The target is an alpha/beta hydrolase, possibly a single domain of the protein.

Target sequence: MRAGRYNRRSVPAPREESMSEEERRTQLIDGPVGKLQLLIDRPGMPVRGIALISHPQPLLGGSPKHRVPLTLSRKLCSAGWLTVRPSFRGVEGSEGAYAEGIGEAQDMLAVIAYLRNEYPRLPLALVGFSFGAYVFARVASELSPPADAIVLMGLPVGTVPGGRDYQAQAVPAECLLLHGEADEMAPLANLLAWARPHQREVLLYAGADHFFKGCLEKAVERVLQHLQRTAT

Starting nanobody, numbered sequentially along the chain: QVQLVETGGGLVQAGGSLRLSCATSGFILSEALAGWYRQAPGKERELVASIGIRGNTYYADSVKGRFTISRDNAKNTISLEMNSLKPDDTAVYYCNIIYLGPNGSFNWGQGTQVTVSS

All structures and binding effects described here come from computation, not from measurement.

## Ile98 to Asp

Q: What happens when Ile98, in the nanobody's CDR3, becomes Asp?

A: The variant is predicted to bind far worse than its parent, the starting design. Ile98 rests against Leu109 on a target helix, whereas with Asp the model cannot place the binder reliably. A charged carboxylate is probably a poor partner for this hydrophobic surface.

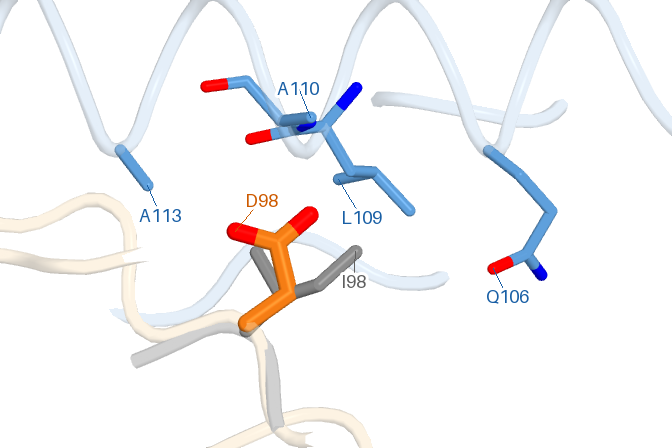
Ile98 to Asp, overlaid on the parent's pose near target Leu109 and Ala110, with the old side chain gray, the new one orange and target residues blue. Each close-up shows one of several predicted models, with close polar atoms joined by dashes; the discussion ignores those that don't recur across predictions.

## Phe106 to Tyr

Q: How does the design respond to changing Phe106 to Tyr in CDR3?

A: This edit is predicted to be strongly deleterious. Phe106 lies against the target's Gly31, Pro32 and Ala110, and the Tyr variant has no dependable pose. The added hydroxyl may lack room or a hydrogen-bonding partner.

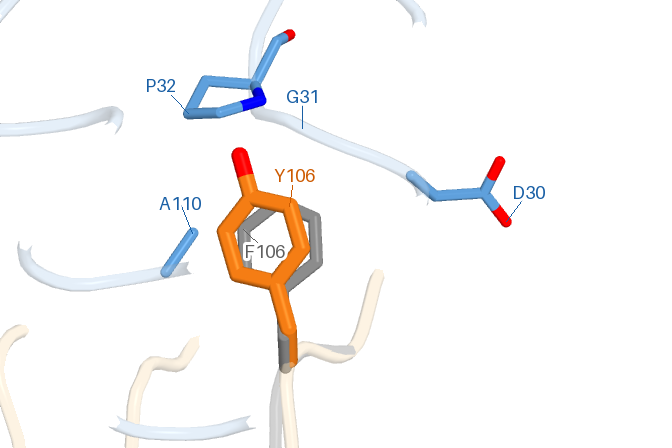
Phe106 to Tyr, overlaid on the parent's pose beside target Gly31, Pro32 and Ala110.

## Phe106 to Glu

Q: And what about Phe106 to Glu?

A: Predicted binding is far worse, and the binder's placement is again uncertain. Glu gives up the ring that covers target Gly31, Pro32 and Ala110. It also brings a negative charge near the target's Asp30, which may repel it.

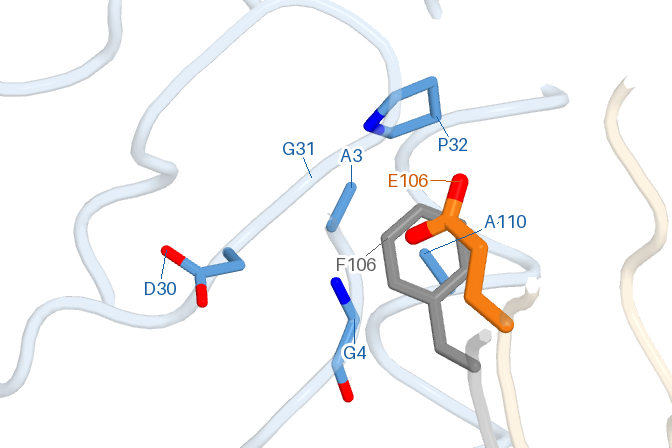
Phe106 to Glu, with target Asp30, Gly31, Pro32 and Ala110.

## Asn103 to Thr

Q: What does Asn103 to Thr do in CDR3?

A: The variant is predicted to bind much worse. Asn103 only grazes the target's Arg116, Asn117 and Pro120, and Thr grazes just Asn117. Such faint contacts do not explain so large a drop.

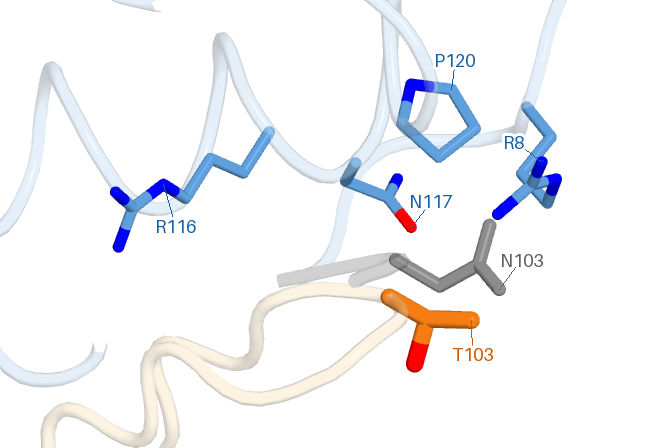
Asn103 to Thr, with target Arg116, Asn117 and Pro120.

## Tyr58 to Lys and Tyr99 to Phe

Q: What comes of pairing Tyr58 to Lys in CDR2 with Tyr99 to Phe in CDR3?

A: Together they are predicted to be highly deleterious, so the starting design remains the parent. Tyr58 leans on target Ile102, while Tyr99 scarcely reaches Ala113. The variant yields no trustworthy pose. Replacing a ring with a charged chain beside Ile102 is a plausible cause, but the edits are not tested separately.

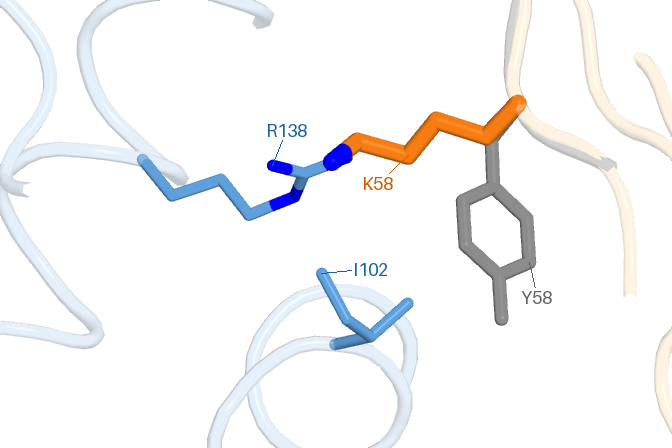
Tyr58 to Lys, overlaid on the parent's pose near target Ile102 and Arg138.

## Ile53 to Thr and Asn103 to Gly

Q: How does Ile53 to Thr in CDR2 fare alongside Asn103 to Gly in CDR3?

A: The pair is predicted to bind better, and both edits carry forward in the new parent. Ile53 makes only glancing contact with target Glu142 and Ser144. Thr has a hydroxyl, which hydrogen bonds to the Glu142 backbone, and it also sits against Ser144. Gly103 stays in light contact with target Arg116 and Asn117.

A small polar side chain seems suited to this spot where a target helix gives way to a loop. Gly could also help by letting CDR3 bend, so neither edit can claim the gain alone.

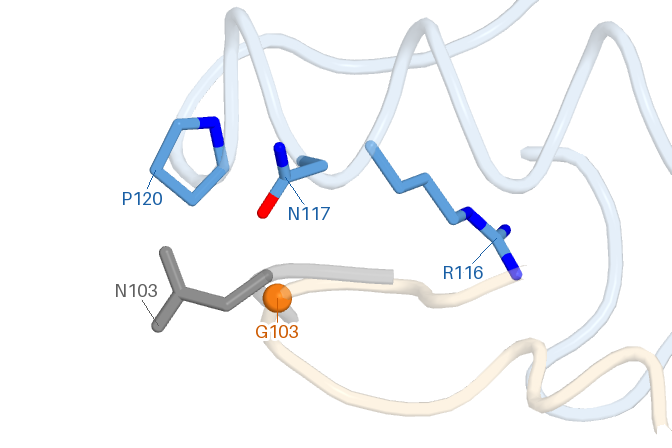
Asn103 to Gly, with target Arg116, Asn117 and Pro120.

## Thr53 to Ala and Phe106 to Tyr

Q: On this parent, what is the effect of Thr53 to Ala with Phe106 to Tyr?

A: The combination is predicted to bind far worse, and no reliable pose emerges. Ala lacks the hydroxyl that bonds to the target's Glu142 backbone, and Tyr alters the ring lying over Asp30, Gly31, Pro32 and Ala110. Since Tyr106 alone causes a large predicted loss in the starting design, this variant says little about Ala53.

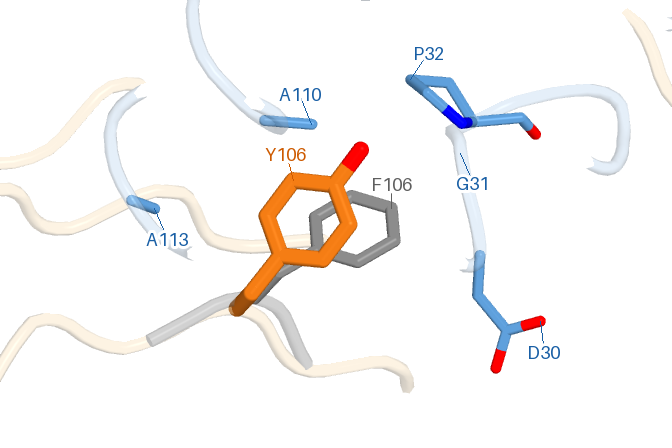
Phe106 to Tyr, overlaid on the parent's pose beside target Asp30, Gly31, Pro32 and Ala110.

## Leu33 to Ile and Leu100 to Lys

Q: What follows from Leu33 to Ile in CDR1 together with Leu100 to Lys in CDR3?

A: A large drop in binding is predicted. Leu100 nestles among target Leu109, Ile112, Ala113 and Leu143, and its backbone hydrogen bonds to Arg116. Lys keeps only a packing contact with Arg116. Ile33 meets target Leu109 and Glu142 more closely than Leu does. Elsewhere, binder Ser105 gains contact with Ala113, and Ile98 leaves Ala110.

Losing Leu from a hydrophobic patch looks like the main cost, though neither edit is isolated.

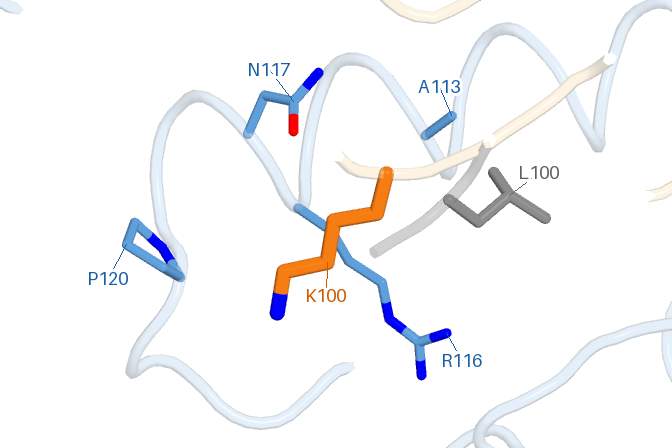
Leu100 to Lys, with the parent overlaid on the variant's pose near target Ala113, Arg116 and Asn117.

## Asn56 to Arg

Q: What happens if Asn56 in CDR2 becomes Arg?

A: This edit is predicted to be beneficial, and it joins the parent. Asn56 hardly reaches target Glu142. The longer, positive Arg forms a salt bridge with it and hydrogen bonds to Ser141 and Gln169. These gains apparently outweigh the like charge of the target's nearby Arg138.

CDR3 contacts change too: the backbones of Gly103 and Gly104 now bond to target Asn117, while Leu100 loses touch with Ala113.

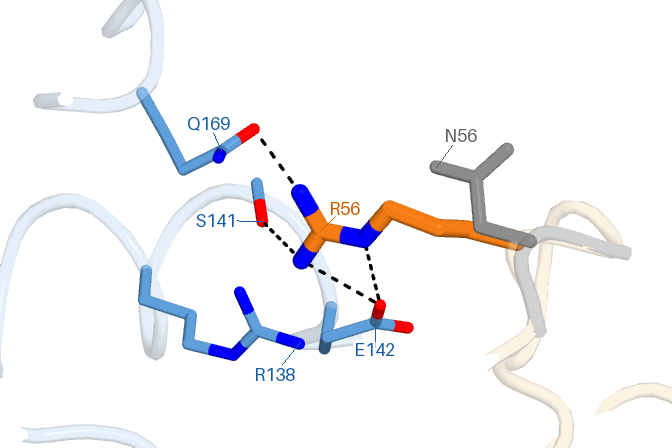
Asn56 to Arg, with target Arg138, Ser141, Glu142 and Gln169.

## Phe106 to Gln

Q: With Arg56 in place, how does Phe106 to Gln compare?

A: It is predicted to be roughly neutral, and the parent keeps Phe. Gln trades the ring's packing against target Asp30, Gly31, Pro32 and Ala110 for a hydrogen bond to the Asp30 backbone. Framework Tyr37 gains contact with target Val33, while Gly103 and Gly104 lose their bonds to Asn117.

The gains and losses seem to balance, so an aromatic ring is not essential here. Unlike Glu, tried on an earlier parent, Gln is uncharged and can donate a hydrogen bond.

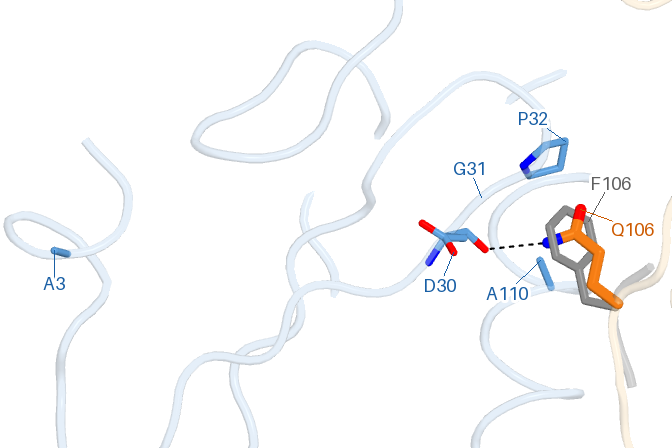
Phe106 to Gln, with target Asp30, Gly31, Pro32 and Ala110.

## Leu33 to Pro

Q: What does Leu33 to Pro do in CDR1?

A: The variant is predicted to bind far worse. Leu33 brushes target Gln106, Leu109 and Glu142. Pro presses on Leu109, and binder Leu100 regains Ala113. However, binder Ser50 loses its hydrogen bond to Gln106, Thr53 leaves Ser144, and Ile98 leaves Ala110. Proline's rigid ring and missing backbone NH may disturb the neighboring structure.

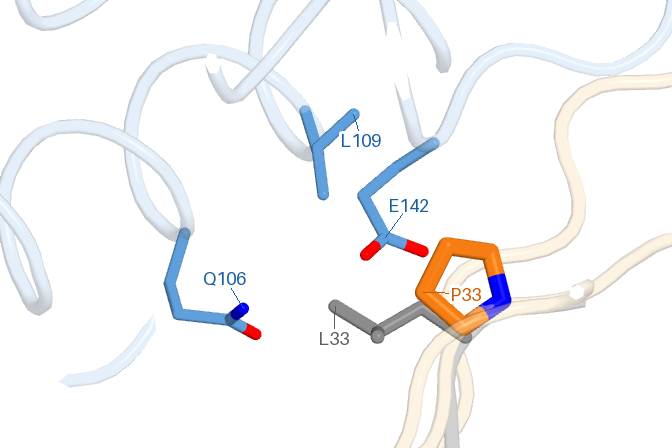
Leu33 to Pro, with target Gln106, Leu109 and Glu142.

## Leu33 to Lys and Thr53 to His

Q: How does the binder fare with Leu33 to Lys and Thr53 to His?

A: These edits are predicted to be strongly deleterious, and the model finds no convincing pose. Lys might pair with target Glu142, but it also puts a charge beside hydrophobic Leu109. His is bulkier than Thr and may be unable to preserve its hydrogen bonding to Glu142 and its fit against Ser144. Either edit could be responsible.

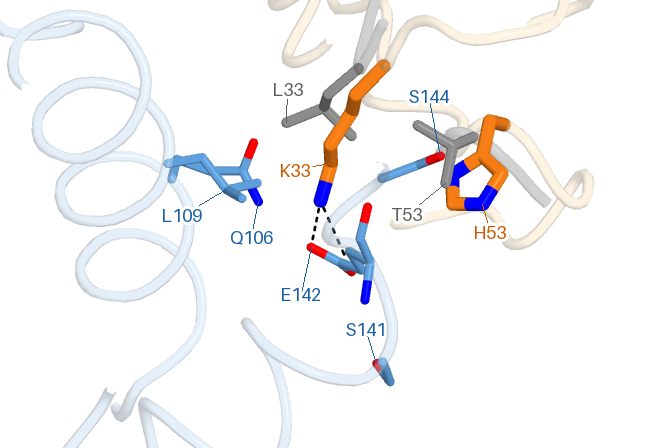
Leu33 to Lys and Thr53 to His, with target Gln106, Leu109, Glu142 and Ser144.

## Gly52 to Pro and Gly104 to Arg

Q: What about Gly52 to Pro in CDR2 combined with Gly104 to Arg in CDR3?

A: Predicted binding falls sharply, with no well-defined pose. In the parent, Gly52 skims target Glu142 and the Gly104 backbone bonds to Asn117. Glycine allows tight approaches and backbone angles that other residues resist, so either replacement could distort its loop.

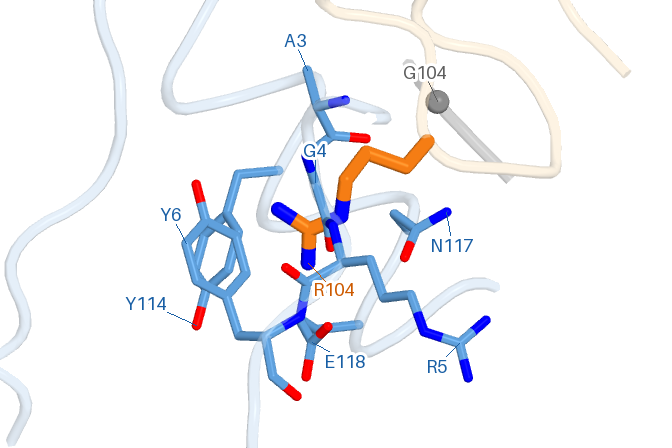
Gly104 to Arg, overlaid on the parent's pose near target Tyr114, Asn117 and Glu118.

## Phe106 to Asn

Q: What is the effect of Phe106 to Asn?

A: The variant is predicted to bind worse. Where Phe fits closely, Asn only skims target Asp30, Gly31 and Ala110, and binder Gly103 and Gly104 lose their bonds to Asn117. Those bonds also vanish with Gln, so the likelier difference is reach. Asn is one carbon shorter and does not make Gln's hydrogen bond to the Asp30 backbone.

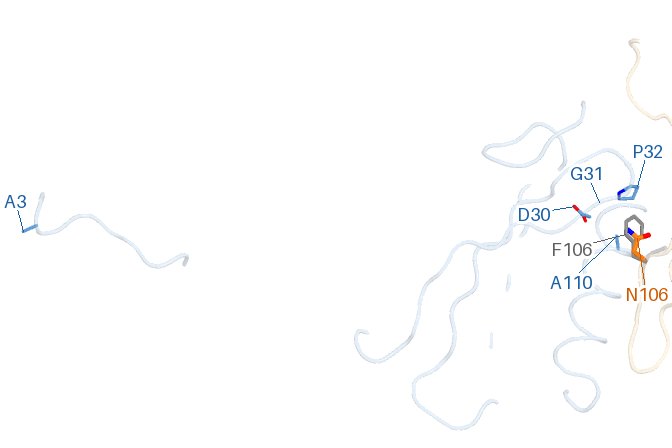
Phe106 to Asn, with target Asp30, Gly31, Pro32 and Ala110.

## Leu33 to Val

Q: How does Leu33 to Val compare with the parent?

A: It is predicted to bind better and is kept. Val sits snugly against target Leu109 and Glu142, which Leu only brushes, and binder Thr53 gains a hydrogen bond to the Glu142 side chain. In exchange, Thr53 leaves Ser144, Ile98 leaves Ala110, and Gly103 loses its bond to Asn117.

A compact, branched side chain may let the surfaces settle together without proline's backbone constraint. Ile makes the same direct contacts, but is tested only alongside Lys100, so its own effect is unknown.

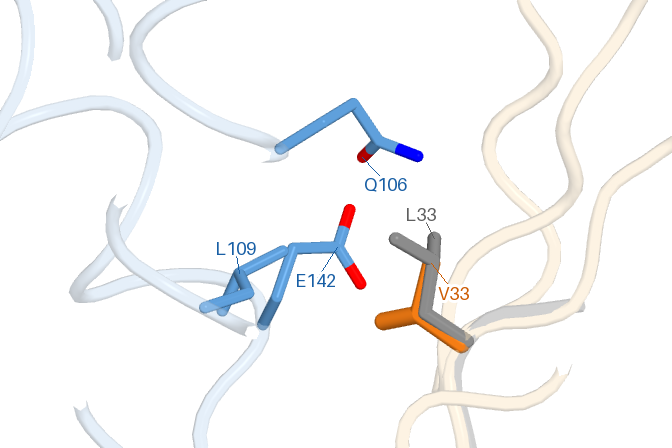
Leu33 to Val, with target Gln106, Leu109 and Glu142.

## The resulting design

The best design overall carries Leu33 to Val, Ile53 to Thr, Asn56 to Arg and Asn103 to Gly. It is predicted to bind far better than the starting nanobody, and its interface is modelled with confidence.

Final sequence: QVQLVETGGGLVQAGGSLRLSCATSGFILSEAVAGWYRQAPGKERELVASIGTRGRTYYADSVKGRFTISRDNAKNTISLEMNSLKPDDTAVYYCNIIYLGPGGSFNWGQGTQVTVSS

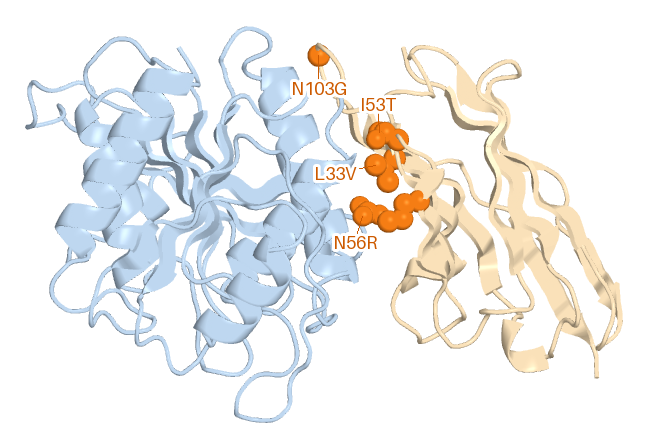
The final complex, with the target pale blue, the binder pale orange and the side chains that differ from the start as orange spheres.

## What this target wants

The predictions favor hydrophobic side chains around the target's Leu109. Binder Val33, Ile98 and Leu100 all meet it, and Leu100 also reaches Ile112 and Leu143 while its backbone bonds to Arg116. Nearby, binder Tyr58 covers target Ile102, and framework Tyr37 and Trp108 rest on Pro32, although the latter pair is never varied.

Around target Ser141 and Glu142, the predictions favor polar partners from CDR2. Arg56 supplies a long, positive side chain for a salt bridge, Thr53 offers a small hydrogen-bonding one, and Arg54 bonds to the Ser141 backbone. Binder position 106 does about equally well with Phe for packing or Gln for reaching the target's Asp30 backbone.

The predictions disfavor Asp at binder position 98, Pro at 33, Thr at 103, and Tyr, Glu or, less severely, Asn at 106. Lys at 33, 58 or 100, His at 53, and replacing Gly52 or Gly104 also call for caution, though each is tested only alongside another edit.